Designing a nanobody against a sigma factor 70 region 4 domain

A binder at this site must satisfy two kinds of chemistry at once. Short strands present aromatic and aliphatic side chains that can be shielded from water, while among them and on a nearby loop lie charged groups that are costly to bury without a partner. The target is an RNA polymerase sigma factor 70 region 4 type 2 domain-containing protein from Sphingomonadaceae, and the binder is a nanobody. All structures and binding effects here are computed from modelled interfaces, not measured.

Target sequence: MTPAERIMMRHFLEERGRLYAVIAEKAGVSYALVRTFGRKLQNARLAHISVIPFDGCRLFLNARGVRVKRAVEILDRIERNRAQGPSLSQR

Starting nanobody: QVQLQESGGGLVQAGGSLRLSCAVSGIIFRIYFLYWYRQAPGKQRELVAIIIDENNQKYADSAKGRFTISRDNTKNTVYLQMDNLKPEDTAVYYCNAHRPPDDYWGQGTQVTVSS

A model of the two together, with the target as the first chain:
Amino acid sequence: MTPAERIMMRHFLEERGRLYAVIAEKAGVSYALVRTFGRKLQNARLAHISVIPFDGCRLFLNARGVRVKRAVEILDRIERNRAQGPSLSQR
Amino acid sequence: QVQLQESGGGLVQAGGSLRLSCAVSGIIFRIYFLYWYRQAPGKQRELVAIIIDENNQKYADSAKGRFTISRDNTKNTVYLQMDNLKPEDTAVYYCNAHRPPDDYWGQGTQVTVSS
């Protein structure tokens, strides 16, 4: 998983999915990169993609996709704690 | 077992009003996108309205200003208030609950608007 893919993964929603345009904005990446990553997640059976009428393209994590998202969040916390030294951060 | 059951259809005079209801069971209602579609004889099914959440509704041009979609998450029910009805609104109206991979449809309720 690339650094950009890890950042995008943080912005996916579990319940009602999230618009590709919002993921692109929050992750600071192009819409095309979000679309490419969304297709990778769908092909890996971690997500579903749906075009919602009058709304846009949304990515919906399934249960497996949510577990991957949680793993990314744990790794981010571990890496942050090591960068901060011996402080016992509660994050 | 998922069930969507429309009600509130019927025969009404032009200029009249109807309120459609769709009661949904067997899902976690609040996380689904709710839609009303309609299909007149010999025509393709067309989207009438979508409600994403209580503050995010969209309407087809034919419905704007006359129809209002709403939802009650405590009753697991989506509504379509139809005002100033016209003969061209005559169709079977379907409710739809969508959240991929799930796409659930009701059996439809007939609305007939006489002139």

Residues are numbered sequentially along each chain, not by an antibody scheme. In the starting model, the binder's CDR1 and CDR2 meet the target's Glu15 and Arg16 loop, while CDR1 and CDR3 lie against its strands. Each trial makes one change to the working design, the best sequence found so far.

Trial 1. When Ile52→Leu is introduced into the binder's CDR2, predicted binding improves. Isoleucine made a backbone hydrogen bond with the target's Arg16 and rested against its Asp55, whereas leucine only grazes the target's Arg16, Ile52, Asp55 and Arg58. Elsewhere, binder Ile50 settles against target Pro53, and target Arg16 loses both its contact with binder Phe33 and an unfavorable neighbor, binder Arg71. The gain may come from this resettling more than from leucine's own contacts. Leu52 enters the working design.

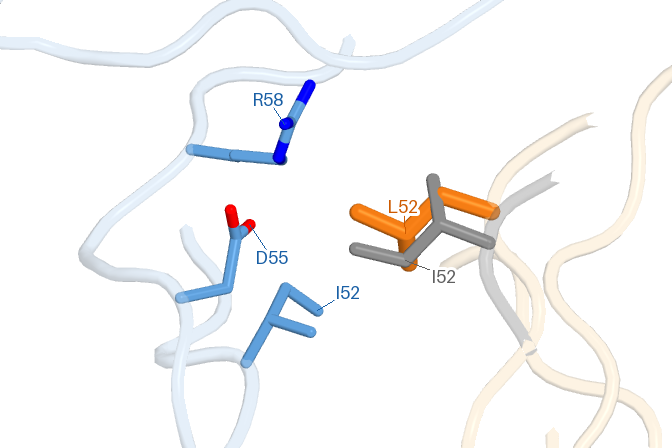
Ile52→Leu beside the target's Ile52, Asp55 and Arg58, with the old side chain gray, the new one orange and target residues blue. In every panel, a dashed line is a polar contact in that particular model; the description keeps to bonds found in a majority of the models.

Trial 2. With Glu54→Asp in CDR2, the binder likely ranks above the working design. Glutamate had no stable partner, and the shorter aspartate only brushes the target's Arg16. Its neighbor, binder Asp53, now lies against that arginine and adds a backbone hydrogen bond to it. This closer fit may outweigh the approach of binder Arg30 to the same positive charge and the loss of contacts from binder Ile31 and Tyr35. Asp54 is kept.

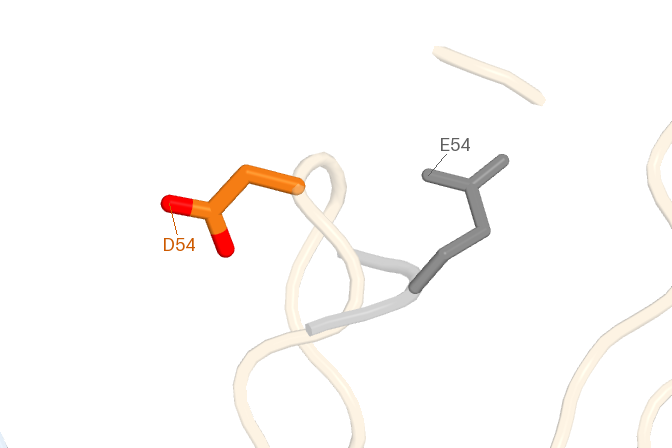
Glu54→Asp, with the old binder laid onto the new pose and no target residue near enough to draw.

Trial 3. Phe33→Pro, evaluated in CDR1, gives a binder predicted to bind far more weakly than the working design. Phenylalanine lies against the target's Ile52, Arg58 and Phe60, a surface well suited to a broad aromatic ring. With proline, no reliable complex emerges. Proline probably cannot cover this patch, and it may also distort the backbone. Phe33 stays.

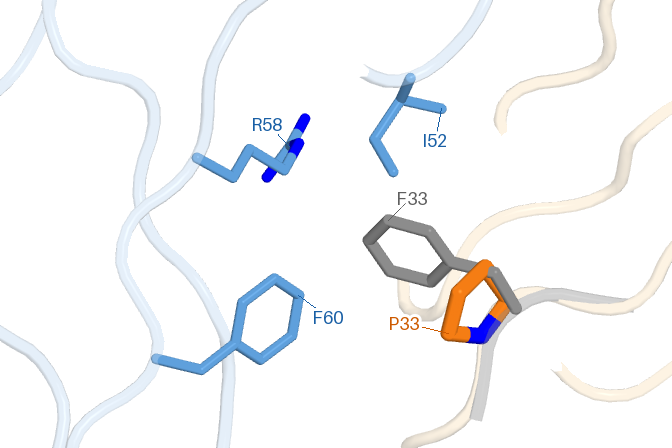
Phe33→Pro laid onto the earlier design's pose, with the target's Ile52, Arg58 and Phe60.

Trial 4. Bearing Asp53→Tyr in CDR2, the binder is expected to bind much less strongly. Aspartate formed a salt bridge and a backbone hydrogen bond with the target's Arg16. Tyrosine still touches that arginine, but hydrogen-bonds instead to the target's Glu14 and the backbone of its Gly17. The salt bridge to target Glu15 also passes from binder Arg30 to binder Arg99. The new bonds apparently do not make up for leaving Arg16 without its countercharge, and Asp53 is retained.

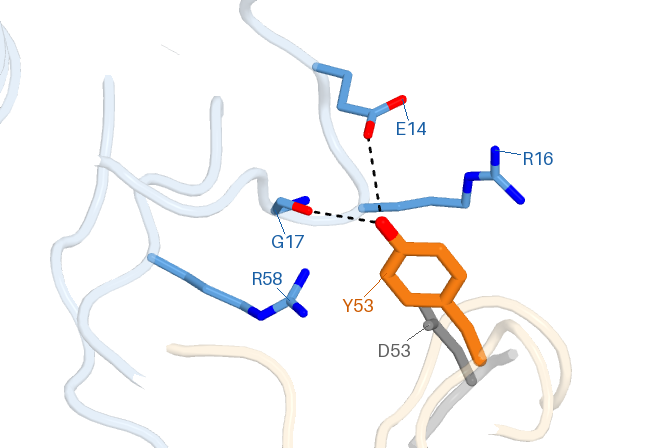
Asp53→Tyr with the target's Glu14, Arg16, Gly17 and Arg58.

Trial 5. If the binder undergoes Tyr59→Met in CDR2, its complex is predicted to form less readily. Both side chains only skim the target's Phe54, so the local contacts do not explain the result. Farther away, binder Ile31, Tyr35 and Leu52 gain contacts, while binder Asp53 loses its close fit and backbone hydrogen bond with target Arg16. The effect may therefore be indirect. Tyr59 remains.

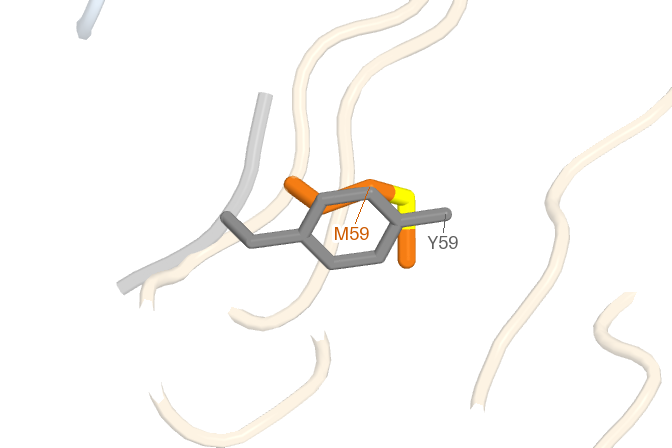
Tyr59→Met, with no target residue near enough to draw.

Trial 6. When Pro101→Asp is introduced into CDR3, predicted binding is greatly weakened. Proline sits against the target's His48, and the aspartate variant cannot be placed on the target with confidence. The change replaces a rigid nonpolar ring with a charged group that prefers water, so it may cost both the contact and the shape of the loop. The working design keeps Pro101.

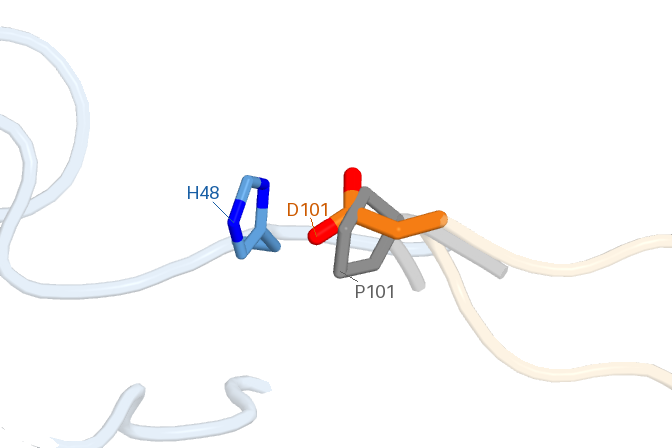
Pro101→Asp beside the target's His48.

Trial 7. With Pro100→Ala in CDR3, the binder likely ranks far below the working design. Proline spans the target's His48, Ser50 and Phe60, whereas alanine reaches only Phe60. Binder Lys58 also loses contact with target Asp55. A methyl group offers less surface than the ring and leaves the backbone freer, and either difference could contribute. Pro100 stays.

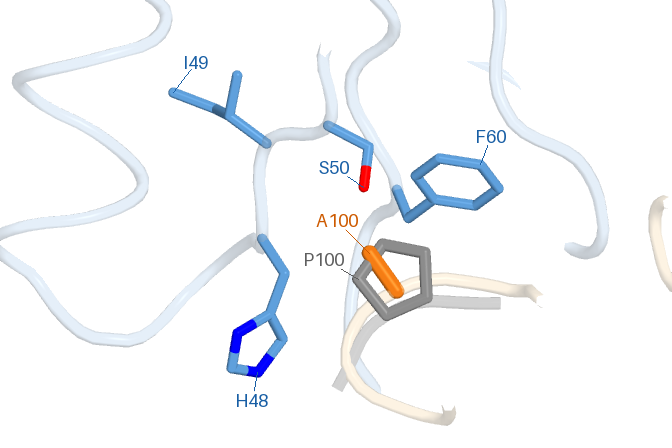
Pro100→Ala with the target's His48, Ile49, Ser50 and Phe60.

Trial 8. Evaluated in CDR3, Arg99→Tyr yields weaker predicted binding. Arginine both lies against the target's Phe60 and hydrogen-bonds to the backbone of its Glu15, while tyrosine preserves only the Phe60 contact. Binder Asp54 gains a salt bridge with target Arg16, but binder Asp53 fits that residue less closely. Arginine's value seems to lie in combining a long hydrocarbon stem with a hydrogen-bonding tip. The change is discarded.

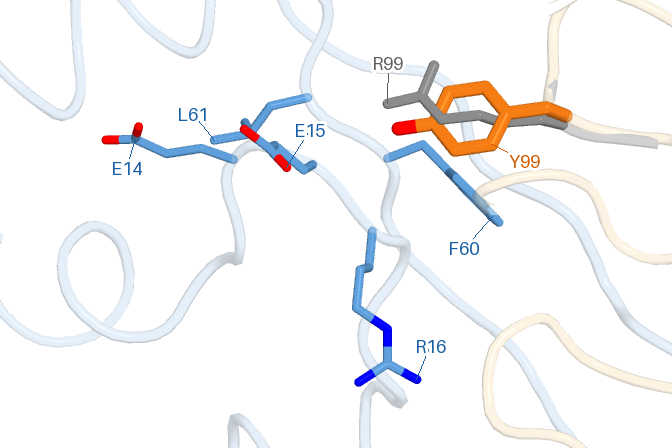
Arg99→Tyr with the target's Glu14, Glu15, Arg16, Phe60 and Leu61.

Trial 9. Bearing His98→Ser in CDR3, the binder is predicted to hold the target less strongly. Histidine hydrogen-bonds to the target's Ser50, but serine finds no lasting partner, and binder Pro100 also slips away from Ser50. Although a hydroxyl can form hydrogen bonds, this one probably sits on too short a side chain to cross the gap. His98 is retained.

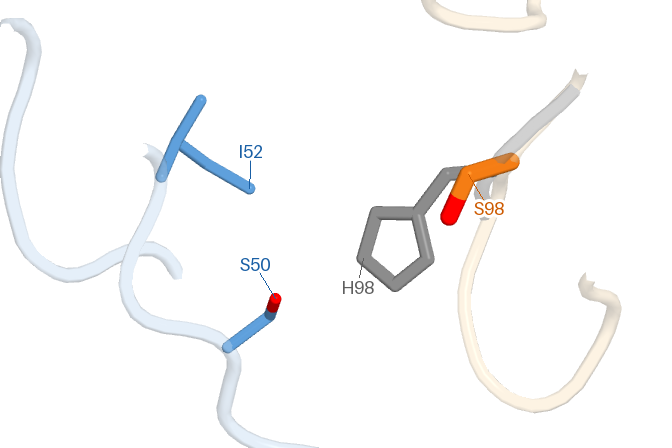
His98→Ser with the target's Ser50 and Ile52.

Trial 10. If the binder undergoes Phe33→Lys in CDR1, the complex is expected to form far less readily. The ring that covered the target's Ile52, Arg58 and Phe60 is gone, and the model settles on no dependable arrangement. Lysine could bring a positive charge near target Arg58, but proline is uncharged and also fared very poorly here. The likelier shared cause is loss of the aromatic surface, so Phe33 remains.

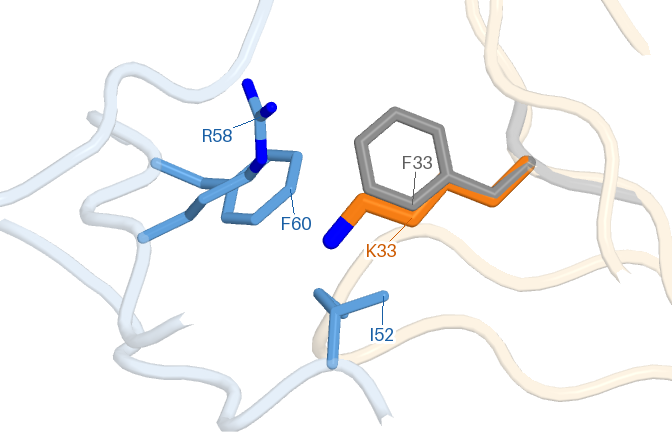
Phe33→Lys laid onto the earlier design's pose, with the target's Ile52, Arg58 and Phe60.

Trial 11. When Pro100→Val is introduced into CDR3, modelled binding is sharply weakened. The proline fitted against the target's His48, Ser50 and Phe60, and with valine no trustworthy complex is found. Valine is nonpolar and close to proline in size, so bulk alone seems insufficient. Together with the alanine result, this points to the ring's shape or its restraint of the backbone. Pro100 is kept.

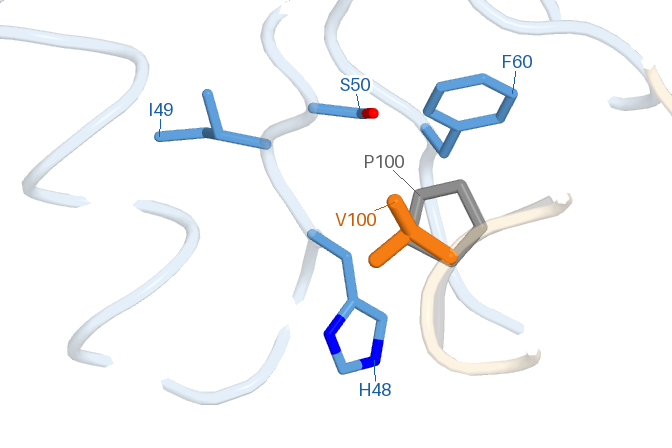
Pro100→Val with the target's His48, Ile49, Ser50 and Phe60.

Trial 12. With Leu52→Phe in CDR2, the binder likely ranks below the working design. Phenylalanine presses against the target's Ile52, Asp55 and Arg58, which leucine only grazes, while binder Lys58 loses contact with target Asp55. More contact need not help. Both isoleucine and phenylalanine lie against that charged aspartate and rank below leucine, suggesting that nonpolar crowding there is unfavorable. Leu52 stays.

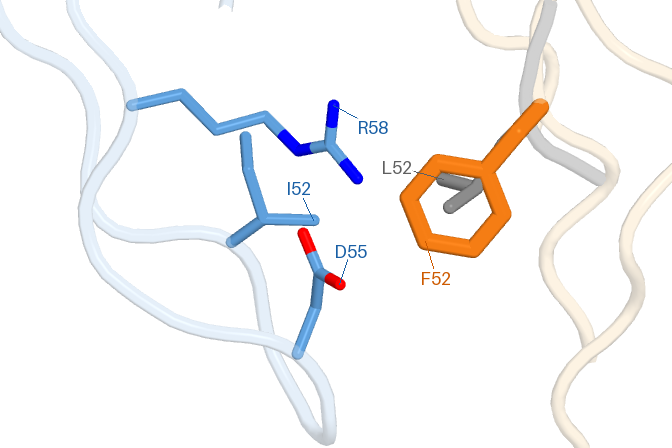
Leu52→Phe with the target's Ile52, Asp55 and Arg58.

Trial 13. Ile31→Leu, evaluated in CDR1, gives stronger predicted binding than the working design. Isoleucine makes only glancing contact with the target's Glu15 and Arg16, while leucine nestles against both. Binder Arg30 gains a backbone hydrogen bond with target Arg16, although binder Pro100 loses contact with target Ser50. Leucine branches one carbon farther from the backbone, which may better match the hydrocarbon portions of these charged residues. Leu31 joins the working design.

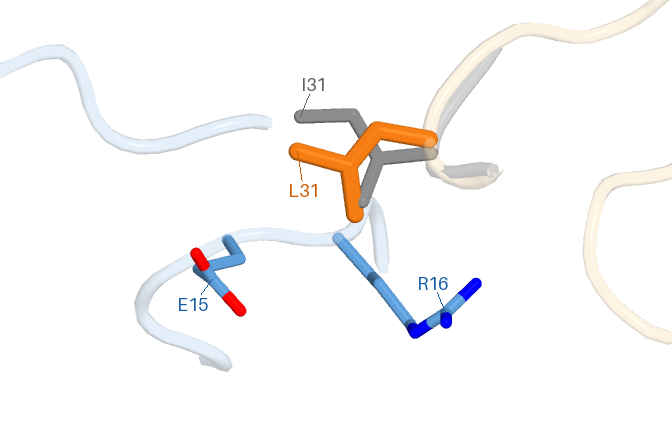
Ile31→Leu with the target's Glu15 and Arg16.

Trial 14. Bearing Leu31→Trp in CDR1, the binder is predicted to bind much less strongly. Despite its size, tryptophan only brushes the target's Glu15 and gives up leucine's contact with target Arg16. Binder Arg30 loses its backbone hydrogen bond to Arg16, and the return of binder Pro100 to target Ser50 does not compensate. The rigid indole seems too large to sit where leucine does. Leu31 is retained.

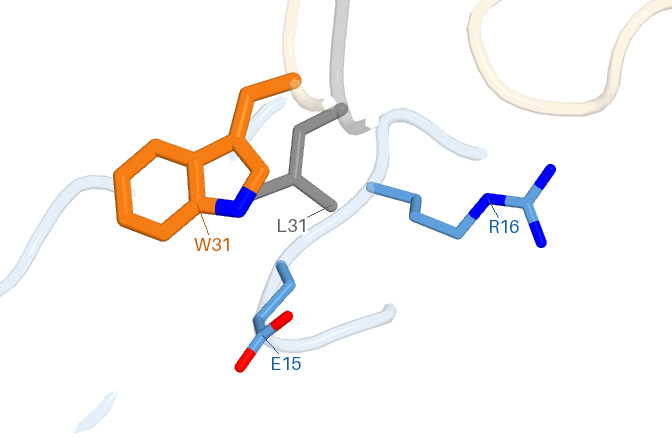
Leu31→Trp with the target's Glu15 and Arg16.

Trial 15. If the binder undergoes Arg99→Asn in CDR3, its modelled complex forms much less readily. Like tyrosine, asparagine keeps contact with the target's Phe60 but loses the hydrogen bond to the backbone of target Glu15. Binder Arg30 also loses its backbone bond to target Arg16, and binder Lys58 leaves target Asp55. Both replacements suggest that touching Phe60 is not enough without a donor that reaches the target's loop. Arg99 stays.

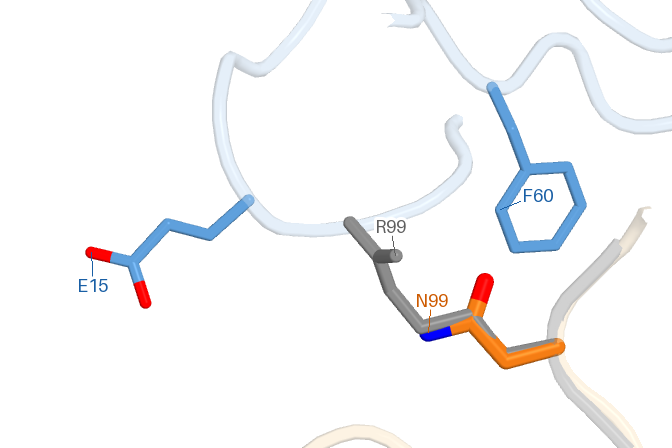
Arg99→Asn with the target's Glu15 and Phe60.

Trial 16. When Asp53→Tyr is introduced into the working design, which now carries Leu31, predicted binding is again greatly weakened. Tyrosine touches the target's Arg16 and hydrogen-bonds to the backbone of its Gly17, but the salt bridge is lost. Binder Arg30 and Leu31 also lose their hold on target Glu15, which pairs with binder Arg99 instead. The same result in two backgrounds supports a need for negative charge here, and Asp53 remains.

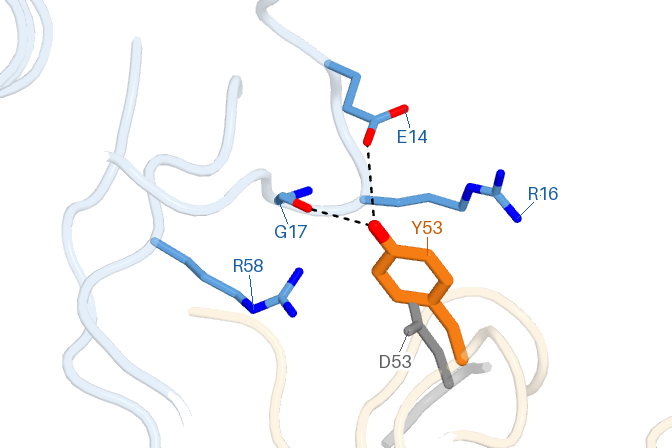
Asp53→Tyr in the Leu31 background, with the target's Glu14, Arg16, Gly17 and Arg58.

The best design overall is that of trial 13, which carries Ile31→Leu, Ile52→Leu and Glu54→Asp. It is predicted to bind far better than the starting nanobody, and its interface is modelled with confidence.

Final nanobody: QVQLQESGGGLVQAGGSLRLSCAVSGIIFRLYFLYWYRQAPGKQRELVAIILDDNNQKYADSAKGRFTISRDNTKNTVYLQMDNLKPEDTAVYYCNAHRPPDDYWGQGTQVTVSS

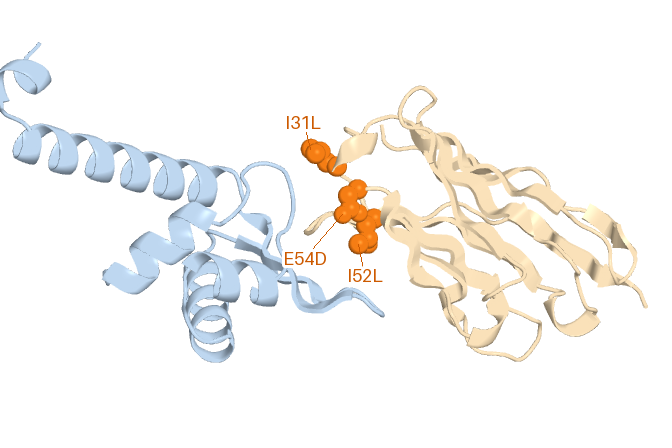
The whole final complex, with the target pale blue, the binder pale orange and the side chains that differ from the start as orange spheres.

Against the target's strands, the predictions favor rings. An aromatic side chain at binder position 33 covers target Ile52, Arg58 and Phe60, prolines at 100 and 101 meet target His48, and histidine at 98 reaches target Ser50. Binder Leu47, Ile50 and Lys58 contact the target's Pro53 to Asp55 stretch, though these positions were not varied.

At the target's Glu15 and Arg16 loop, the predictions favor complementary charge and a close fit. Binder Asp53 pairs with Arg16, Arg30 (also unvaried) pairs with Glu15, Arg99 reaches the Glu15 backbone, and Leu31 lies against both residues. Leucine at binder position 52, aspartate at 54 and tyrosine at 59 are preferred despite making little direct contact.

The predictions argue against large aromatics at binder positions 31 and 52, against removing the charge at 53, and against replacing Phe33 or residues 98 to 101. The favored changes are all conservative, adjusting the branching or length of a side chain while preserving its chemistry.